# Nanobody design against an IrrE N-terminal-like domain

The target is an IrrE N-terminal-like domain-containing protein from Erysipelotrichaceae.

Target sequence: MRIPNKVIINAVPYKVNVRCDLRMGPDYASEIFEADQEINIRDYSGKDTMKVSFLHECIHGMLYSLGYVKHDEKMIDGLAHQLYAFIKDNPEIFKGETKK

Starting nanobody, numbered sequentially along the chain: EVQLVESGGGLVEAGGSLRLSCVASGLLDSSSVLAWFRQVPGQEREFVSHIRWGSGSTYYADSVKGRFTISRDNAKNAMYLQMNELKPDDTAVYYCAAGDSYEYGGKLYSGIAFWGQGTQVTVSS

In silico complex, binder last:
Amino acid sequence: MRIPNKVIINAVPYKVNVRCDLRMGPDYASEIFEADQEINIRDYSGKDTMKVSFLHECIHGMLYSLGYVKHDEKMIDGLAHQLYAFIKDNPEIFKGETKK
Amino acid sequence: EVQLVESGGGLVEAGGSLRLSCVASGLLDSSSVLAWFRQVPGQEREFVSHIRWGSGSTYYADSVKGRFTISRDNAKNAMYLQMNELKPDDTAVYYCAAGDSYEYGGKLYSGIAFWGQGTQVTVSS
């Protein structure tokens, strides 16, 4: 799995940036701006950590699209780690699929 | 659900001051964050400042640091932006925004989900 420069969540395109300076400040690992359709991921040494942070924000984006505005951060971070592991362990599910 | 209403915009000469207000209707809690963004027509919204509702911790964009001060009044469910030493480049529609600042595993995450309608600030030269 790689971090794209764009992701589509419930038909809404989000710009995805890997940056050293997040808009909400230096203490943040990642951020999502639902109305601006923007996800920013902190550029630091752990490639796997960055990928999990990306999935973490994608889950927030999915919940926003469903109308949930308060989120359980422990559950979301847990789901992000599990999804990352699931994708890595099951590459054949995601390969070779074409839209008709 | 949180509704946000901005006020305090107007016309001011360069070097002058304005104070913006944002009143939130709805429940804010210790995880809440309120922010100011601004937008010039034809451009993306630009981050200005935020305040974490629980801790009172503040952060400012470099372009406004030292000139703008964000504050809150928990009793009024309100936040404020004191804008000093205003420049023509500060001319924009200013938006109040709200969401949450999440902390887990020693990391901070934010999600901004609510926006006000905006208040116009015009700085004449």
């Amino acid at each position: 799995m790689r971090i794209p420069n764009k992701v589509i969540i419930n038909a809404v395109p989000y710009k995805v940036n890997v940056r050293c300076d997040l808009r909400m400040g230096p203490d943040y690992a990642s951020e999502i701006f639902e109305a601006d359709q923007e996800i920013n991921i902190r550029d630091y040494s752990g490639k796997d950590t960055m990928k999990v942070s990306f999935l973490h924000e994608c889950i927030h984006g999915m919940l926003y699209s469903l109308g949930y505005v308060k989120h359980d951060e422990k559950m979301i971070d847990g789901l992000a780690h599990q999804l990352y592991a699931f994708i890595k362990d099951n590459p054949e599910i995601f390969k070779g699929e074409t839209k008709k | 659900e949180v509704q946000l209403v901005e006020s305090g915009g107007g016309l001011v000469e360069a070097g002058g001051s304005l104070r913006l207000s944002c009143v939130a209707s709805g429940l804010l809690d210790s995880s809440s964050v309120l922010a100011w963004f601004r937008q010039v027509p034809g451009q993306e919204r630009e981050f200005v400042s935020h305040i974490r509702w629980g801790s009172g911790s503040t952060y400012y964009a470099d372009s406004v640091k030292g000139r703008f001060t964000i504050s809150r009044d928990n009793a009024k469910n309100a936040m404020y932006l004191q804008m000093n030493e205003l420049k023509p480049d500060d001319t924009a529609v200013y938006y109040c925004a709200a969401g949450d600042s999440y902390e887990y595993g020693g990391k901070l995450y934010s999600g901004i989900a609510f926006w006000g309608q905006g208040t116009q600030v015009t700085v004449s030269s």

All structures and binding effects described here are computed predictions, not experimental measurements.

## Round 1: Y104E and L108F

The Y104E and L108F edits seem to leave predicted binding unchanged and are not kept. Both lie in the binder's CDR3. E104 loses the tyrosine's contact with target K74 and puts a negative charge beside target D77. F108 lies against target D27 and Y28, as leucine does, and adds a backbone hydrogen bond to D27. A gain and a loss may cancel.

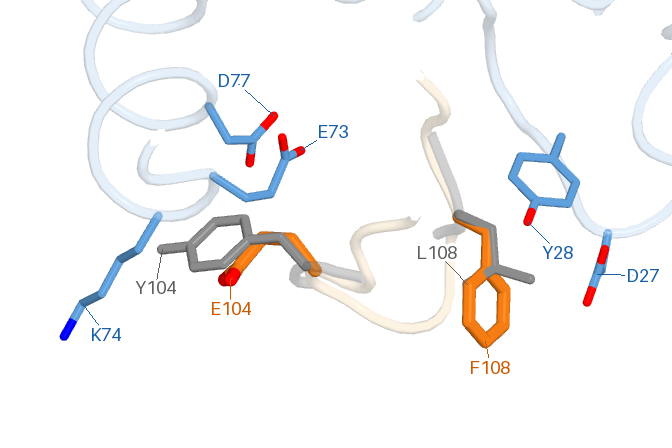
L108F and Y104E near target D27, Y28, K74 and D77, with old side chains gray, new ones orange and target residues blue. Here and below, any dashes link polar atoms that lie close in one sampled model; some don't hold up in repeat predictions, and the text doesn't count them.

## Round 2: Y104F and S110Y

For Y104F with S110Y, the predicted outcome is a loss of affinity, with no reliable placement on the target. The original CDR3 S110 sits against target M24 and Y28 while its backbone pairs with target S30 and I32. Tyrosine may be too large there, though Y104F could also contribute.

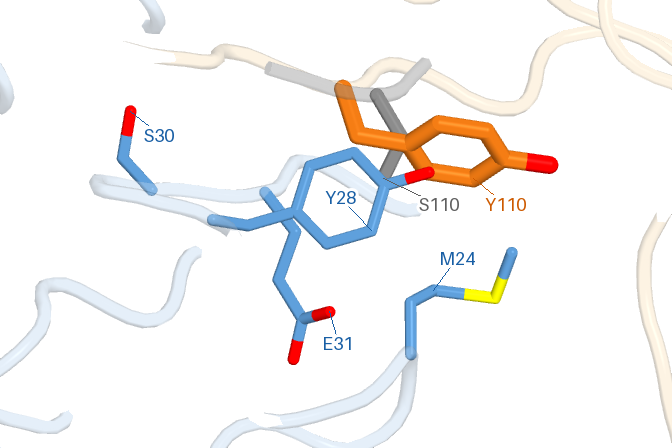
S110Y beside target M24, Y28, S30 and E31.

## Round 3: Y102H and L108N

Our model suggests that Y102H with L108N hinders recognition of the target, and it yields no dependable complex. In the starting CDR3, Y102 rests on target H60 and E73, and L108 on target D27 and Y28. Both replacements offer less nonpolar surface, which may weaken that packing.

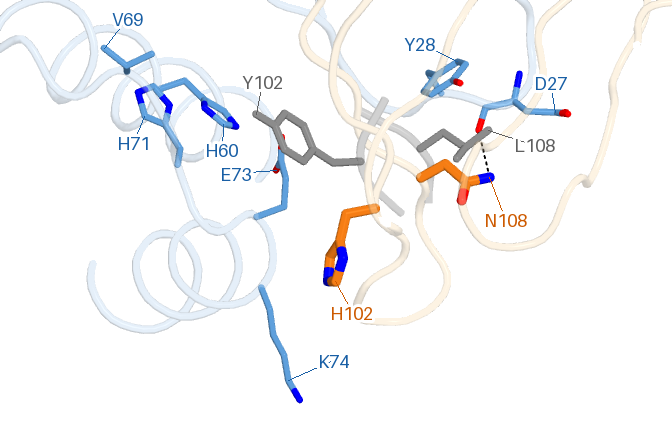
L108N and Y102H near target D27, Y28, H60 and E73.

## Round 4: D29W and R52W

Given D29W and R52W, the variant is expected to bind less well than the best design so far. D29 in CDR1 forms a salt bridge with target K70, while R52 in CDR2 only grazes target Y28. Two tryptophans remove the bridge and add bulk, but the binder's position is too uncertain to show which matters.

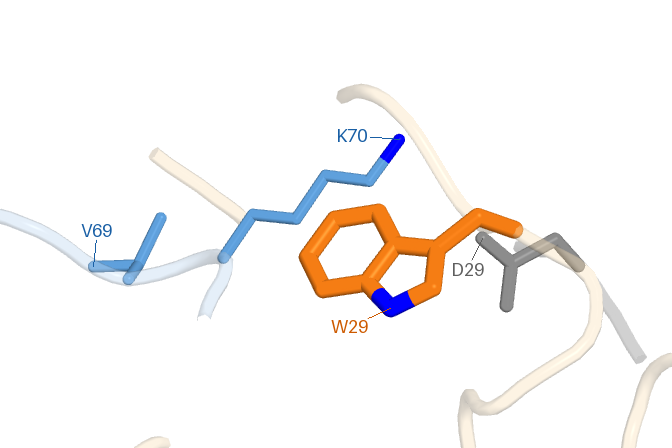
D29W beside target V69 and K70.

## Round 5: K107S and Y109N

Within the binder, K107S and Y109N make little difference to predicted affinity and are not carried forward. In CDR3, S107 trades contact with target A29 for a hydrogen bond to target R42. N109 gives up the tyrosine's packing on target A29 and E73, keeps H56 and hydrogen bonds to S30. The polar contacts plausibly offset the lost packing.

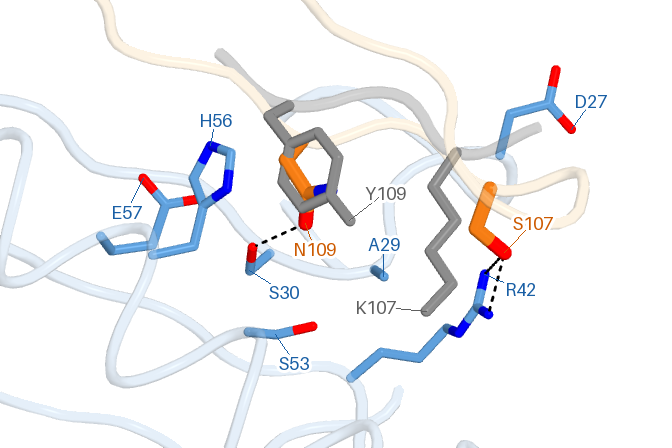
Y109N and K107S near target A29, S30, R42 and H56.

## Round 6: S32Y and Y102R

S32Y with Y102R is flagged as a possible affinity loss in the prediction, which finds no convincing binding arrangement. The original CDR1 S32 just brushes target K70, so a tyrosine might crowd that area. R102 replaces the ring lying on target H60 and E73 with a flexible, positive side chain. Their effects cannot be separated here.

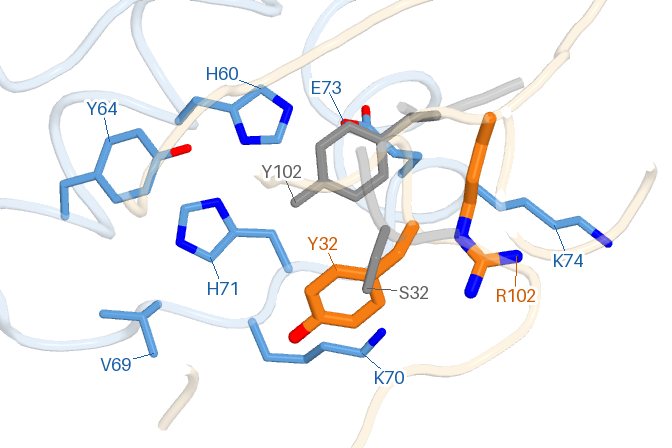
Y102R and S32Y near target H60, K70 and E73.

## Round 7: Y59G and I112Q

The Y59G and I112Q edits seem to hurt predicted binding, leaving the complex poorly defined. Y59 in CDR2 covers the target's M24, G25 and P26 loop. I112 in CDR3 lies against target F33 and pairs through its backbone with target I32 and E34. Removing one side chain and making the other polar probably weakens both patches.

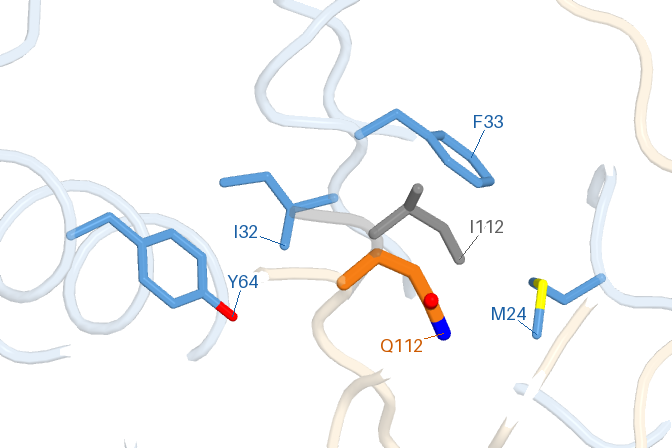
I112Q among target M24, I32, F33 and Y64.

## Round 8: Y102R and S110V

For Y102R with S110V, the predicted outcome is a gain of affinity, and this becomes the best design so far. R102 keeps the tyrosine's packing on target H60 and E73, adding a hydrogen bond to H60 and a salt bridge with target E34. V110 retains the serine's backbone pairing and its contacts with target M24 and Y28, and also reaches E31.

Arginine suits the acidic neighbors, while valine favors an extended strand and adds modest nonpolar bulk. Neither is tested alone, but the gain suggests that round 6's loss depends on S32Y or on lacking V110.

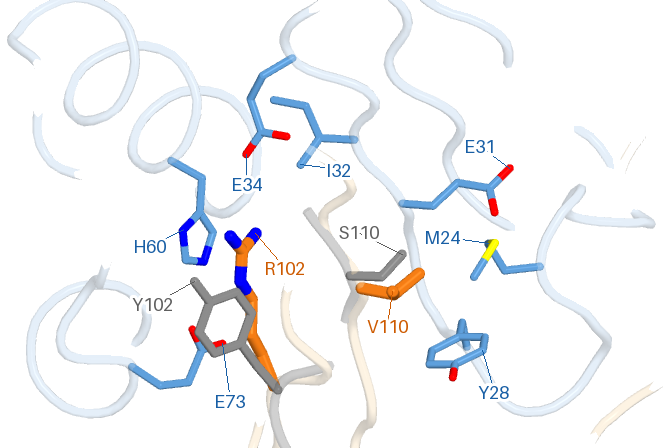
S110V and Y102R near target M24, Y28, E31, E34, H60 and E73.

## Round 9: R52Y and Y104F

Our model suggests that R52Y with Y104F weakens recognition of the target. In the best design so far, R52 forms a salt bridge with target D27 and a hydrogen bond to target Y28. Y52 keeps only the hydrogen bond. F104 still lies on target K74 and D77 but offers these charged residues no hydroxyl. Either change could account for the loss.

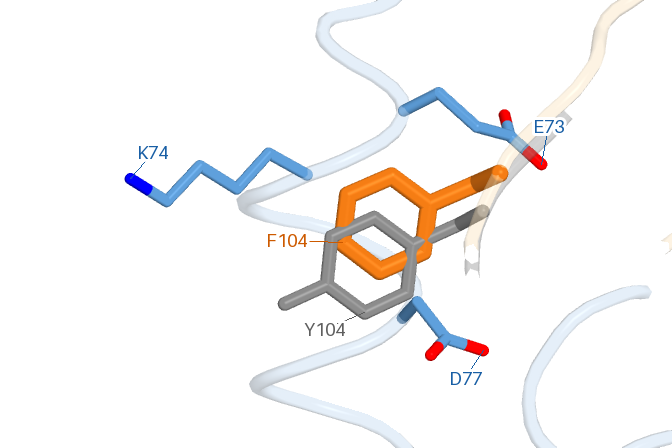
Y104F beside target E73, K74 and D77.

## Round 10: L108N and G111D

Given L108N and G111D, the variant is expected to fall short of the best design so far. N108 swaps packing on target D27 for a hydrogen bond to its backbone. In CDR3, G111 hardly contacts target I32 and E34, whereas D111 presses on I32 and brings a like charge near E34, where repulsion is plausible. Binder D29 and D100 also lose their salt bridges with target K70.

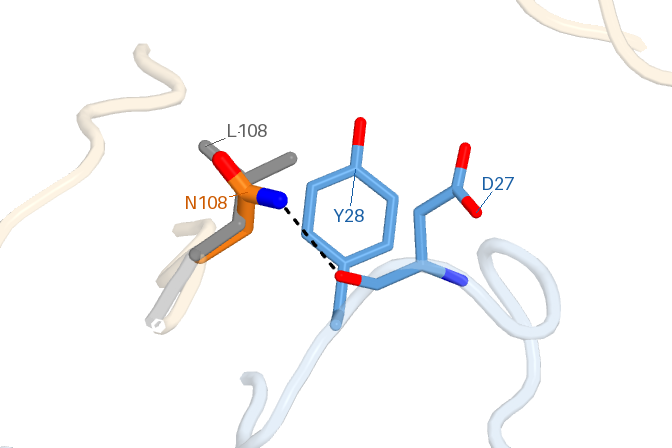
L108N beside target D27 and Y28.

## Round 11: D29F and Y109P

Within the binder, D29F and Y109P sharply decrease predicted affinity, and no trustworthy complex emerges. Phenylalanine cannot keep the salt bridge with target K70. Proline removes the ring that rests on target A29 and H56, and may distort the backbone between binder L108 and V110, both of which hydrogen bond to the target's main chain.

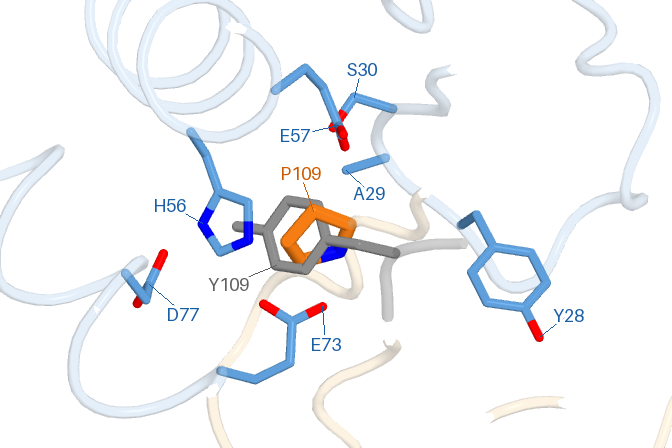
Y109P near target A29, S30 and H56.

## Round 12: R102Y and Y109F

R102Y with Y109F is flagged for a possible loss of predicted affinity. The restored Y102 gives up the salt bridge with target E34 but gains contact with H56 and a hydrogen bond to E57. F109 keeps target A29 and H56 and adds S30 and S53. The added contacts do not explain the decline; losing the positive charge or the hydroxyl at binder position 109 might.

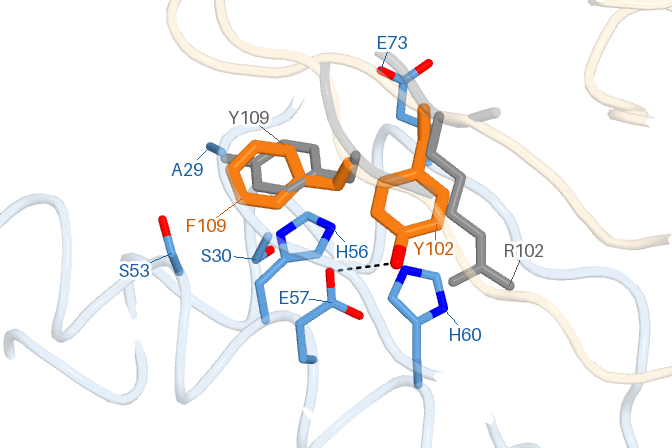
Y109F and R102Y near target A29, S30, S53, H56, E57 and H60.

## Round 13: S101T and L108H

The S101T and L108H edits seem to have no clear effect on predicted binding and are set aside. In CDR3, T101 packs against target Y28, which the serine only skims. H108 loses contact with target D27 but retains Y28 and the backbone bond to A29. The result may reflect an even exchange of small contacts.

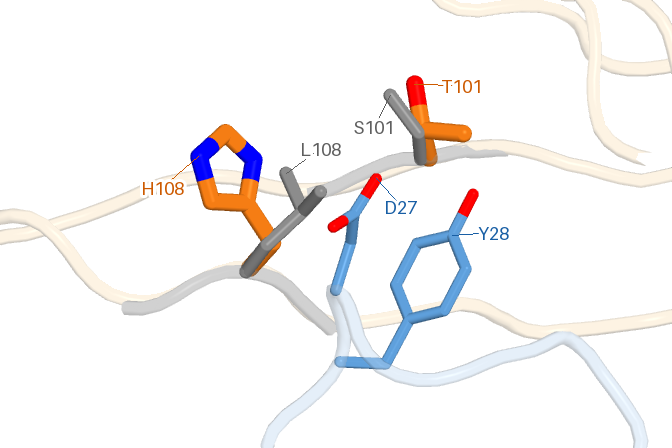
L108H and S101T beside target D27 and Y28.

## Round 14: L108F and Y109E

For L108F with Y109E, the predicted outcome is lower affinity. F108 keeps target Y28 and the backbone bond to A29 but loses D27. E109 stays against target H56, loses A29 and puts a negative charge near target E57. Since L108F is part of a neutral pair in round 1, this repulsion is the likelier cause.

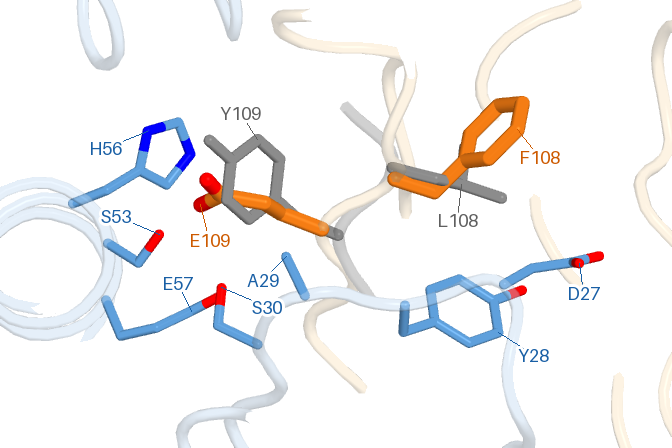
Y109E and L108F near target D27, Y28, A29, H56 and E57.

## Round 15: G111S and I112F

Our model suggests that G111S with I112F severely hinders recognition of the target, with no credible binding position. In the best design so far, I112 fits against target M24 and F33 while its backbone bonds to I32 and E34. A larger ring there, or a side chain on the neighboring glycine, could disrupt this strand pairing.

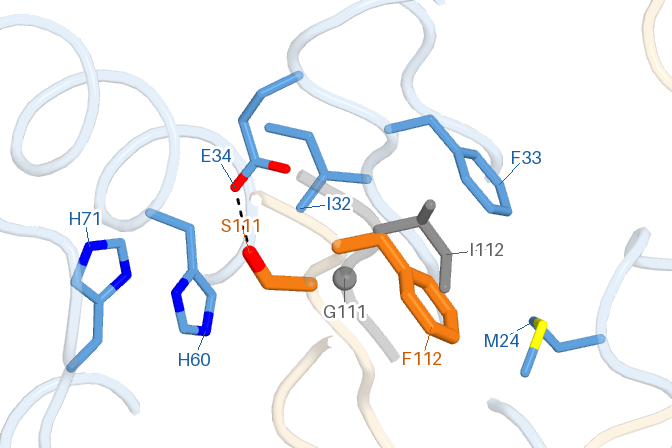
I112F and G111S near target M24, I32, F33 and E34.

## Round 16: D100W and V110G

Given D100W and V110G, the variant is expected to trail the best design so far. W100 in CDR3 exchanges a salt bridge with target K70 for packing on target H60 and Y64. G110 loses the valine's contacts with target M24, Y28 and E31, along with the backbone bond to S30. The new aromatic contacts apparently cannot make up for these losses.

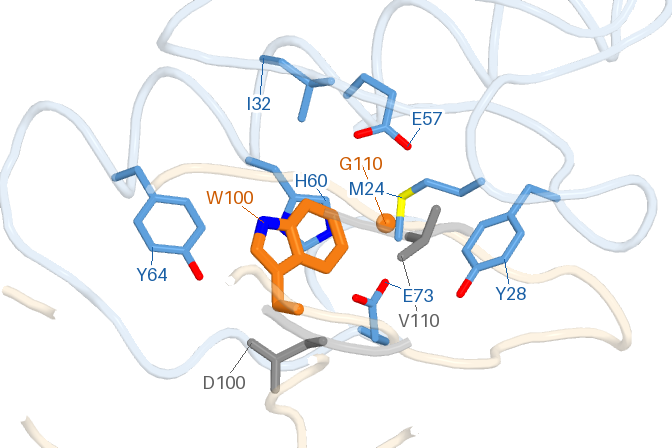
V110G and D100W near target M24, Y28, I32, H60 and Y64.

## Round 17: R52V and Y104S

Within the binder, R52V and Y104S increase predicted affinity, and both are kept. S104 loses contact with target K74 but gains a hydrogen bond to target D77, a good match for a small hydroxyl side chain. V52 gives up the salt bridge with target D27 and scarcely reaches Y28, so its contacts show no benefit. That bridge appears dispensable, suggesting that round 9's loss may owe more to its aromatic replacements.

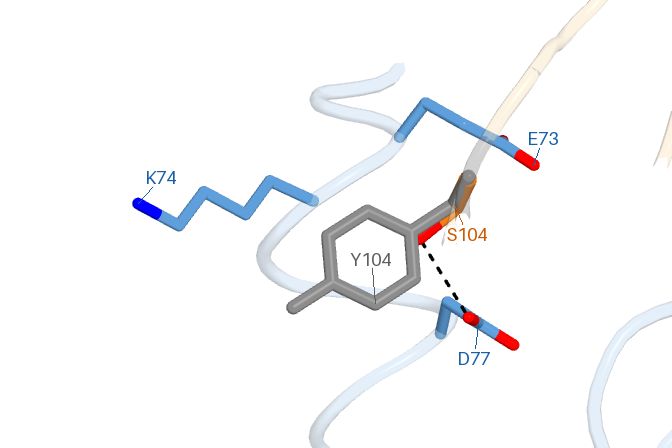
Y104S beside target E73, K74 and D77.

## The best design

The best design overall carries R52V, Y102R, Y104S and S110V. It is predicted to bind far better than the start, with a confidently modelled interface.

Final sequence: EVQLVESGGGLVEAGGSLRLSCVASGLLDSSSVLAWFRQVPGQEREFVSHIVWGSGSTYYADSVKGRFTISRDNAKNAMYLQMNELKPDDTAVYYCAAGDSRESGGKLYVGIAFWGQGTQVTVSS

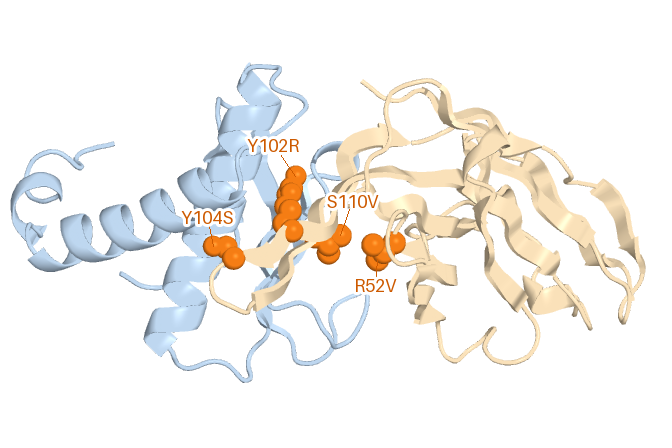
The whole final complex, with the target pale blue, the binder pale orange and side chains that differ from the start as orange spheres.

## What this target wants from a binder

The predictions favor a CDR3 whose backbone pairs with target A29, S30, I32 and E34 through binder positions 108, 110 and 112. They favor valine at 110, glycine at 111 and isoleucine at 112. Binder F37, F47, H50 and Y59 complete the packing around target M24. Position 108 appears to accept leucine, phenylalanine or histidine against target Y28, and position 109 tyrosine or asparagine against target H56.

Around this core, the predictions favor aspartates at binder positions 29 and 100 for target K70, and serine at 104 for target D77. Arginine is favored at 102, near target H60 and E73, although its salt bridge with E34 is absent from the final model. Valine suffices at 52.

The predictions disfavor acidic residues at binder positions 109 and 111, proline at 109, asparagine at 108, and glycine at 59 or 110. They also disfavor aromatic replacements at 29, 32, 52, 100, 110 and 112, and phenylalanine at 104. Every edit is tested with a partner, so each single-position preference remains an inference.